# Substitutions in a nanobody directed at HNS binding protein

Target, HNS binding protein: MALTYKQKVSFEVTLVVTSETEQGFAEQLKNWAKEYVRDPFTLSPLKRHILITSLTYGVEAAIKECSKSGIRQLIKDEFHPRNNGEVNKLSPVQVN

Starting nanobody (VHH): QVQLVESVGGLVQPGDSLRLSCAASGPFFGYLSIAWFRQVPGKEREFVSHIFTEELIDYADSVEGRFTISRDSAKRTVYLQMNTLAPEDTAAYYCAAALGFAFNYDRESSFDSWGQGTLVTVSS

Folding the sequences together gives this model.
């Protein structure tokens, strides 16, 4: 008889972003905006969301959205179900 | 502390395709920004492409539509598929990495780990 358990894992991550990096990303967002004006559908759905977030809530909010995408990918990579491991299923990763 | 190993480049004809790979050793592959830069001797390194996640991919205007960047998490490797190669694509290609989203991904200073470089030559 096999035993099956579900576990919920939560943790916090602290991001430190310099003013120089924030200003540089504002420049990159301008490049994304130029691409968007040329053809709104050439930006990926996430890049469109990030661009709109920057216009609505500022560059700091856009920075957070980029980081969330990376945290989702990291968790998917490290907890990928494997035949010879304990993890058989990973639910969609939620990052708030 | 991230080590990057690039594939061997090549000599190809105009119109040919070539795929470069960049294998990343170390932890947290899924949280790495990986970028490709290229350099013609005597010139500054030029941004080519960047990937952070499957949803955050970027290309220089000069290669968009011809080059495709991708990743394979199981192999901890990033690929650059270069199609429709032309003599102006001749350069040394370097992969570069940073932990976290490289917000200024088109600048060399955003990356703290670099591969040794691999030569791609497109004959005329």
């Amino acid at each position: 008889m096999a035993l099956t358990y579900k576990q919920k894992v939560s943790f916090e991550v602290t991001l430190v972003v310099t003013s120089e990096t924030e200003q540089g990303f504002a420049e990159q967002l301008k490049n994304w905006a130029k691409e968007y004006v040329r053809d709104p559908f050439t930006l990926s759905p996430l890049k469109r969301h990030i661009l709109i977030t920057s216009l609505t809530y500022g560059v700091e909010a856009a920075i957070k959205e980029c980081s969330k995408s990376g945290i989702r990918q990291l968790i998917k990579d490290e907890f990928h179900p494997r035949n010879n491991g304990e993890v058989n299923k990973l639910s969609p990763v939620q990052v708030n | 502390q991230v080590q990057l190993v690039e594939s061997v480049g090549g000599l190809v004809q105009p119109g040919d395709s070539l795929r470069l790979s960049c294998a990343a050793s170390g932890p947290f592959f899924g949280y790495l920004s990986i970028a490709w830069f290229r350099q013609v001797p005597g010139k500054e390194r030029e941004f080519v492409s960047h990937i952070f996640t499957e949803e955050l991919i970027d290309y220089a205007d000069s290669v968009e539509g011809r080059f495709t960047i991708s990743r394979d998490s199981a192999k901890r490797t990033v690929y650059l598929q270069m199609n429709t190669l032309a003599p102006e694509d001749t350069a040394a290609y370097y992969c570069a990495a940073a932990l976290g989203f490289a917000f200024n991904y088109d600048r060399e200073s955003s990356f703290d780990s670099w591969g040794q470089g691999t030569l791609v030559t497109v004959s005329s």

The site is largely helical. Binder CDR1 lies against target Gly70, Ile71 and Leu74, CDR2 reaches Ser44, Leu46, Lys47 and Ser69, and CDR3 covers a mostly nonpolar patch around Phe25, Ile63 and Cys66. Numbering is sequential along each chain, not by an antibody scheme. All structures and binding effects here come from computation rather than measurement. Each variant is compared with its parent, the best design so far, and all substitutions are in the binder.

## 1. Asp58Val and Phe101Glu

Asp58Val with Phe101Glu is predicted to be a large regression. No reliable pose emerges, so the new contacts are unknown. In the parent, Asp58 in CDR2 forms a salt bridge with target Lys47, and Phe101 in CDR3 packs against target Phe25 and Cys66. Placing a carboxylate on that nonpolar patch is plausibly costly.

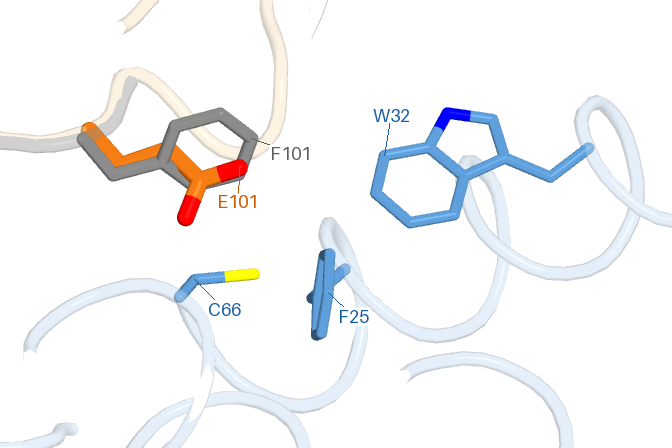
Phe101Glu near target Phe25, Trp32 and Cys66, with the old side chain gray, the new one orange and target residues blue. Only one of the repeated predictions is pictured each time, with dashes for its possible hydrogen bonds; the text follows the consensus of the predictions, so the two can differ.

## 2. Phe29Tyr, Phe103Leu and Asp106Leu

Taken together, Phe29Tyr, Phe103Leu and Asp106Leu appear to disfavor modelled binding. Position 29 remains peripheral. Leu103 keeps target Thr21, Phe25 and Ile63 but exchanges Cys66 for Val17, while Leu106 cannot make the aspartate's hydrogen bond to target Gln28. Their individual contributions are unresolved.

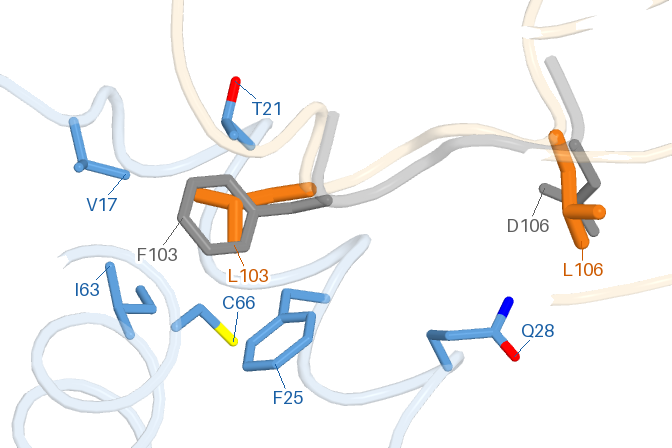
Phe103Leu and Asp106Leu with target Val17, Thr21, Phe25, Gln28, Ile63 and Cys66.

## 3. Gly30Pro and Phe52Pro

For Gly30Pro with Phe52Pro, the computed verdict is a loss. The backbone hydrogen bond from position 30 to target Asp77 disappears, as does packing of position 52 on target Gly70. Binder Tyr31 also loses target Ser67, Gly70 and Ile71. Proline restricts the backbone and lacks an amide hydrogen, so it may distort these loops.

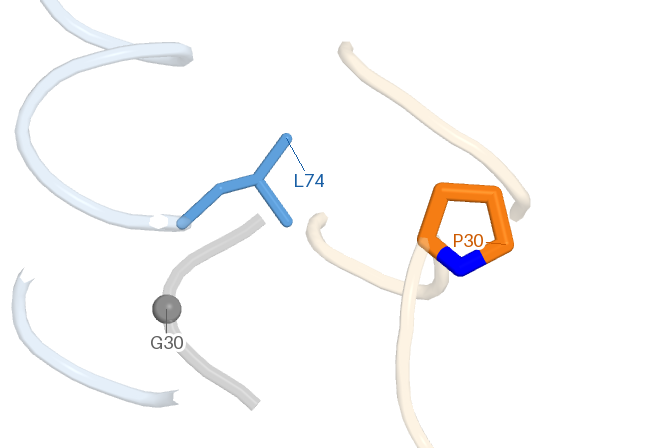
Gly30Pro beside target Leu74, with the old binder superimposed on the new pose.

## 4. Phe52Leu and Thr53Asn

With Phe52Leu and Thr53Asn in CDR2, predicted affinity decreases. Leu52 still covers target Gly70, and Asn53 retains the hydrogen bond to target Ser69 while its packing shifts to Gln73. Nearby, binder Leu56 loses target Cys66. An aromatic ring may fit better over the flat surface that a helical glycine leaves.

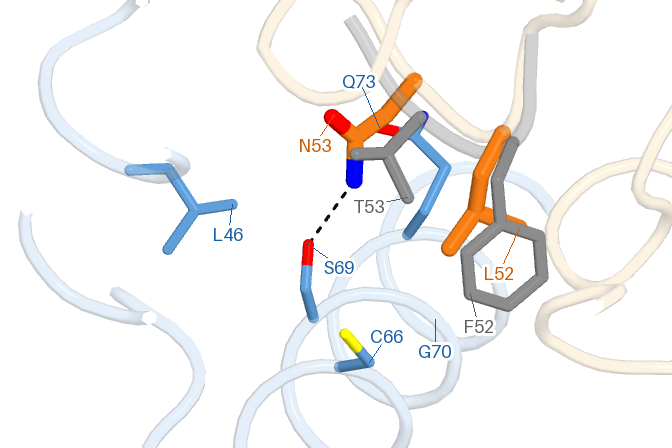
Thr53Asn and Phe52Leu with target Leu46, Cys66, Ser69, Gly70 and Gln73.

## 5. Leu56Phe and Tyr105His

Introducing Leu56Phe and Tyr105His lowers the predicted affinity. Phe56 adds target Ile50 and Ser69 to the leucine's contacts with Leu46 and Cys66. His105 only grazes target Gln28, whereas the tyrosine hydrogen-bonds to both Gln28 and Trp32. The wider packing at position 56 either fails to compensate or is itself a poor fit.

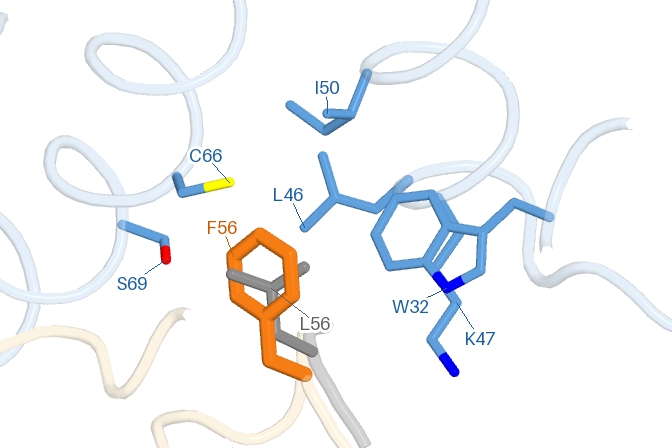
Leu56Phe among target Trp32, Leu46, Lys47, Ile50, Cys66 and Ser69.

## 6. Asp58Val and Asp106Tyr

Under Asp58Val and Asp106Tyr, computed affinity moves downward. Val58 trades the salt bridge with target Lys47 for packing on Trp32, and Tyr106 rests against target Gln28 without the hydrogen bond. Because a pose survives with Val58 here, Phe101Glu is the likelier cause of the collapse in variant 1.

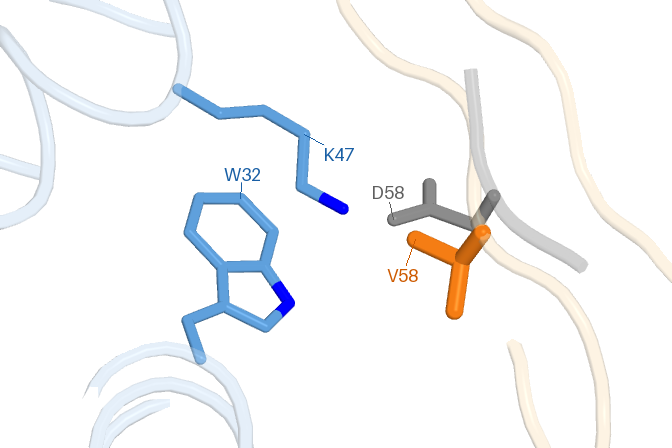
Asp58Val beside target Trp32 and Lys47.

## 7. Asn104Asp and Arg107Pro

Asn104Asp with Arg107Pro is predicted to leave binding about level with the parent, which is kept. Asp104 loosens the packing on target Gly24, and Pro107 gives up a marginal contact there. Binder Tyr105 and Asp106 each lose a hydrogen bond, while a new salt bridge from binder Asp61 to target Arg38 may help offset this.

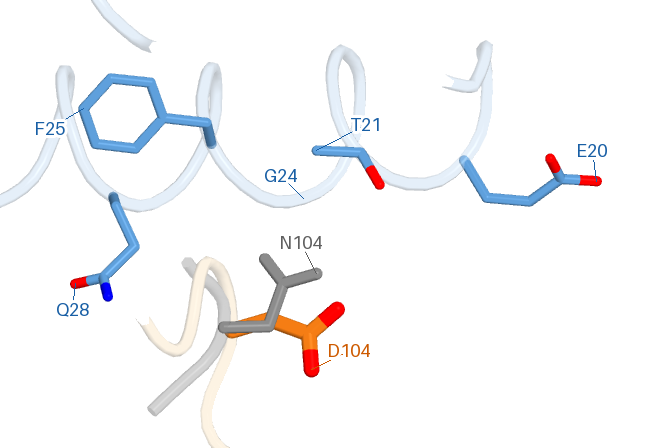
Asn104Asp near target Glu20, Thr21, Gly24, Phe25 and Gln28.

## 8. Tyr31Leu and Glu55Asp

As a pair, Tyr31Leu and Glu55Asp appear to weaken modelled binding. Leu31 keeps target Gly70 and Leu74 but loses Ile71 and the hydrogen bond to Ser67. Asp55 preserves the backbone hydrogen bond to target Ser44 and the packing on Leu46. Reduced coverage of the helix by CDR1 is one possible cause.

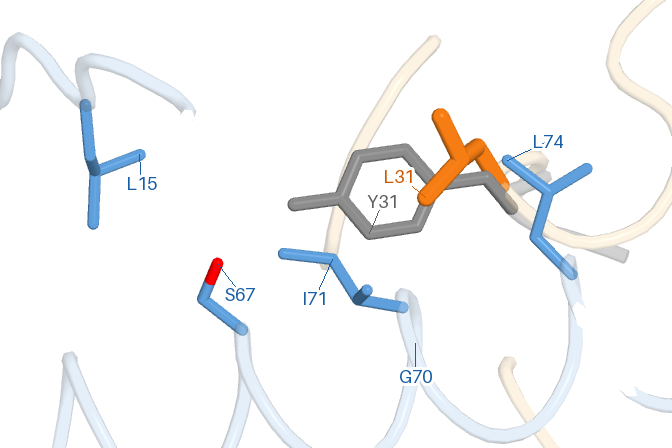
Tyr31Leu with target Leu15, Ser67, Gly70, Ile71 and Leu74.

## 9. Leu56Ile, Phe103Gly and Arg107Ala

For Leu56Ile, Phe103Gly and Arg107Ala, the computed verdict is a gain, and this variant becomes the parent. Ile56 adds target Trp32 to Leu46 and Cys66. Gly103 gives up the ring's packing on target Thr21, Phe25, Ile63 and Cys66, and Ala107 makes no stable contact. New hydrogen bonds join binder Asp58 to target Trp32 and binder Asn104 to target Gln28. Glycine may let CDR3 settle more comfortably, but no single substitution can be credited.

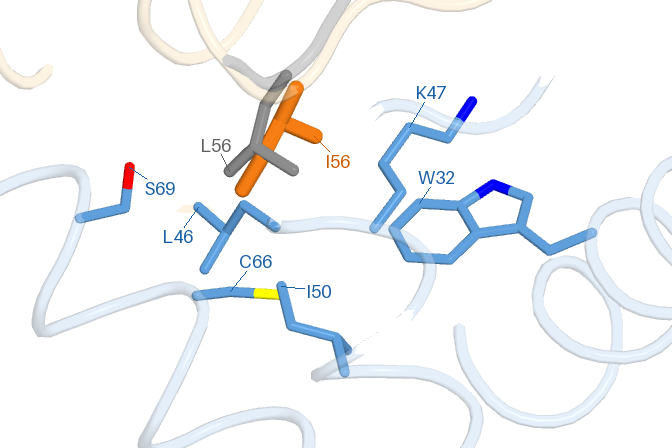
Leu56Ile among target Trp32, Leu46, Lys47, Ile50, Cys66 and Ser69.

## 10. Tyr31Leu, Glu55Asp and Asn104Gly

With Tyr31Leu, Glu55Asp and Asn104Gly, affinity is expected to fall. In the new parent, Glu55 forms a salt bridge with target Arg72, which the shorter aspartate does not reach. Leu31 exchanges target Ile71 for Leu74, and Gly104 loses the hydrogen bond to target Gln28. The first two substitutions have now fared poorly together on both parents.

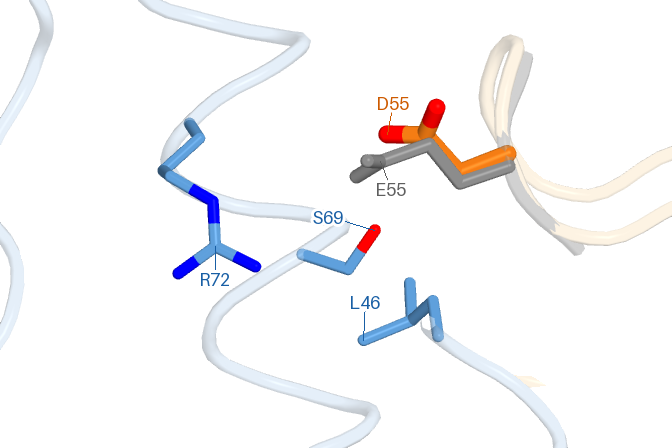
Glu55Asp near target Leu46, Ser69 and Arg72.

## 11. Glu55Arg and Gly103Pro

Introducing Glu55Arg and Gly103Pro reduces the predicted affinity. Arg55 keeps target Ser44 and Leu46 but replaces the salt bridge to Arg72 with a like charge. Pro103 restores packing on target Thr21, Phe25 and Ile63, though it probably stiffens CDR3. Either change could account for the decline.

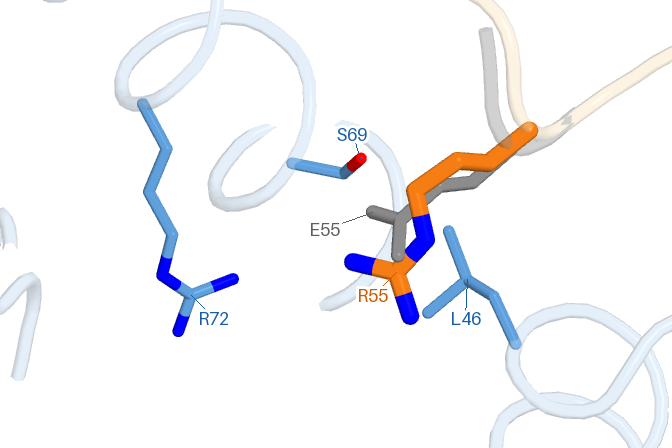
Glu55Arg near target Leu46, Ser69 and Arg72.

## 12. Phe28Tyr and Asp106Lys

Under Phe28Tyr and Asp106Lys, computed affinity hardly moves, and the parent stands. Binder Tyr28 packs on target Leu74 as the phenylalanine does. Lys106 lies against target Gln28, which loses its hydrogen bonds to binder positions 105 and 106. Those bonds therefore seem dispensable.

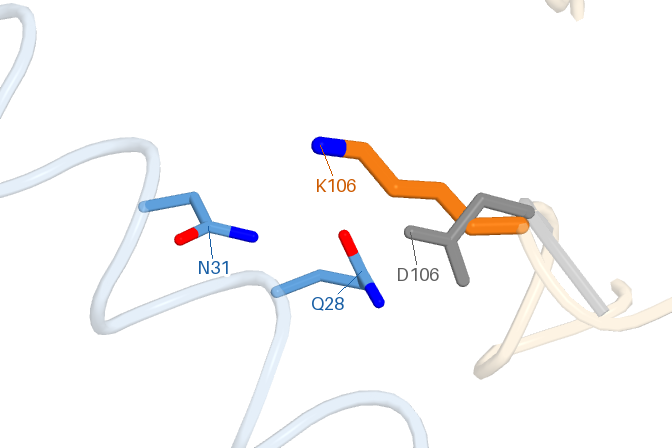
Asp106Lys beside target Gln28 and Asn31.

## 13. Tyr31Phe, Gly103Phe and Asp106Pro

Tyr31Phe, Gly103Phe and Asp106Pro give a predicted regression from the parent. Phe31 keeps target Gly70 and Ile71 and adds Leu74, Phe103 recovers its original packing, and Pro106 contacts target Gln28 without a hydrogen bond. The contacts do not readily explain the loss, although constraint or crowding in CDR3 is possible.

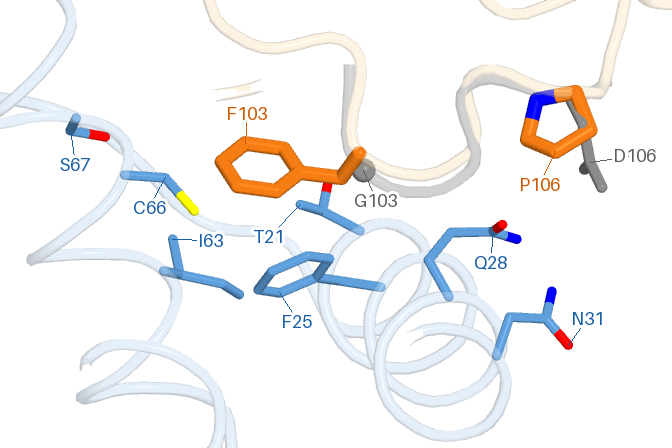
Gly103Phe and Asp106Pro with target Thr21, Phe25, Gln28, Asn31, Ile63, Cys66 and Ser67.

## 14. Ile56Ala and Gly103Thr

In combination, Ile56Ala and Gly103Thr appear to disfavor modelled binding strongly. The binder has no dependable placement, so new contacts cannot be assigned. Alanine is probably too small to span target Trp32, Leu46 and Cys66 as isoleucine does, and branched threonine may not suit the CDR3 shape that glycine allows.

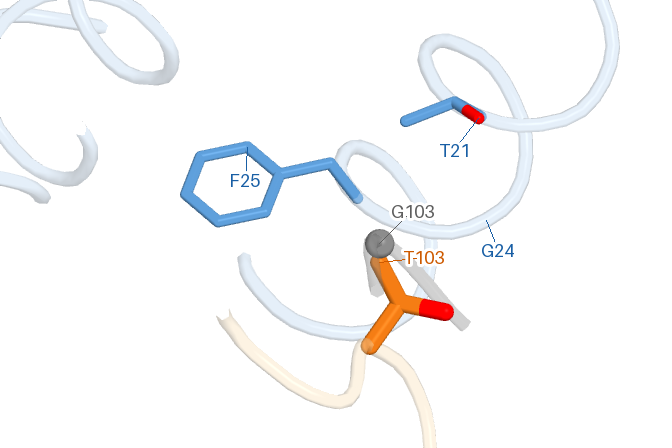
Gly103Thr near target Thr21, Gly24 and Phe25.

## 15. Phe28Pro, Asp58Gly and Tyr105Leu

For Phe28Pro, Asp58Gly and Tyr105Leu, the computed verdict is neutral, and the parent is retained. Pro28 still meets target Leu74. Gly58 loses the bonds to target Lys47 and Trp32, while Leu105 replaces the tyrosine's contacts with a backbone hydrogen bond to target Gln28. New links from binder Asp61 to target Arg38 and binder Asp106 to target Asn31 may compensate. Neither Asp58 nor Tyr105 appears essential.

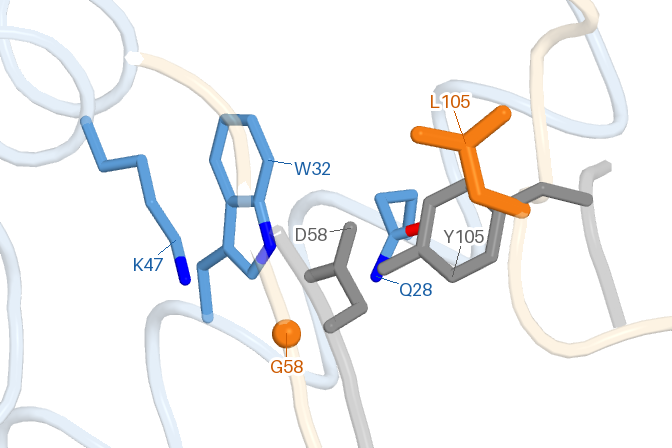
Tyr105Leu and Asp58Gly with target Gln28, Trp32 and Lys47.

## 16. Phe101Ile and Asn104Lys

With Phe101Ile and Asn104Lys, predicted affinity increases, and both are carried forward. Ile101 keeps target Phe25 and Cys66 and adds Ile63 and Ser67, suggesting that a branched aliphatic group fits this patch well. Lys104 gives up the hydrogen bond to target Gln28 but packs on Gly24 and Glu27. Its charge may complement Glu27, although no salt bridge is seen. The two effects are not separated.

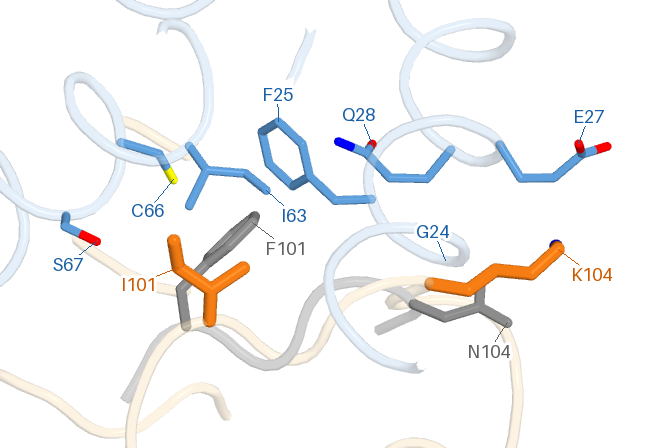
Phe101Ile and Asn104Lys with target Gly24, Phe25, Glu27, Gln28, Ile63, Cys66 and Ser67.

## Best design and target preferences

Variant 16 is the best design overall: QVQLVESVGGLVQPGDSLRLSCAASGPFFGYLSIAWFRQVPGKEREFVSHIFTEEIIDYADSVEGRFTISRDSAKRTVYLQMNTLAPEDTAAYYCAAALGIAGKYDAESSFDSWGQGTLVTVSS

It carries Leu56Ile, Phe101Ile, Phe103Gly, Asn104Lys and Arg107Ala. Its predicted binding is far better than that of the starting design, and its interface is modelled with confidence.

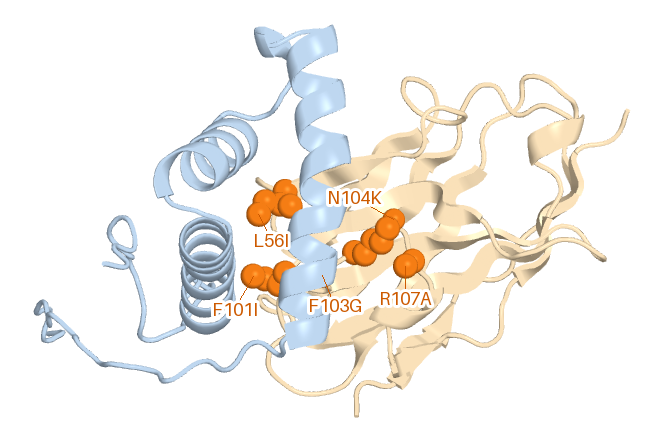
The final complex, with the target pale blue, the binder pale orange and side chains that differ from the start as orange spheres.

Because substitutions were always combined, preferences at single positions are inferences. The predictions favor medium-sized hydrophobic side chains at two binder positions: Ile101 against target Phe25, Ile63 and Cys66, and Ile56 against target Trp32 and Leu46. They also favor keeping binder Tyr31 and Phe52 over target Gly70, and the long, acidic Glu55 opposite target Arg72. In CDR3, the preferred combination has glycine at 103 and lysine at 104, beside target Glu27.

Backbone hydrogen bonds from binder Gly30, Glu55 and Ile57 support the interface, as do untested salt bridges from framework Arg71 and Arg76 to target Asp77 and Glu78. Binder positions 28, 58 and 105–107 tolerate some replacements.

The predictions argue against a carboxylate at binder position 101, alanine or phenylalanine at 56, a shorter or positive side chain at 55, and prolines at 30 and 52. Refilling position 103 adds contacts where a pose is obtained, yet every variant that does so is predicted to bind less well.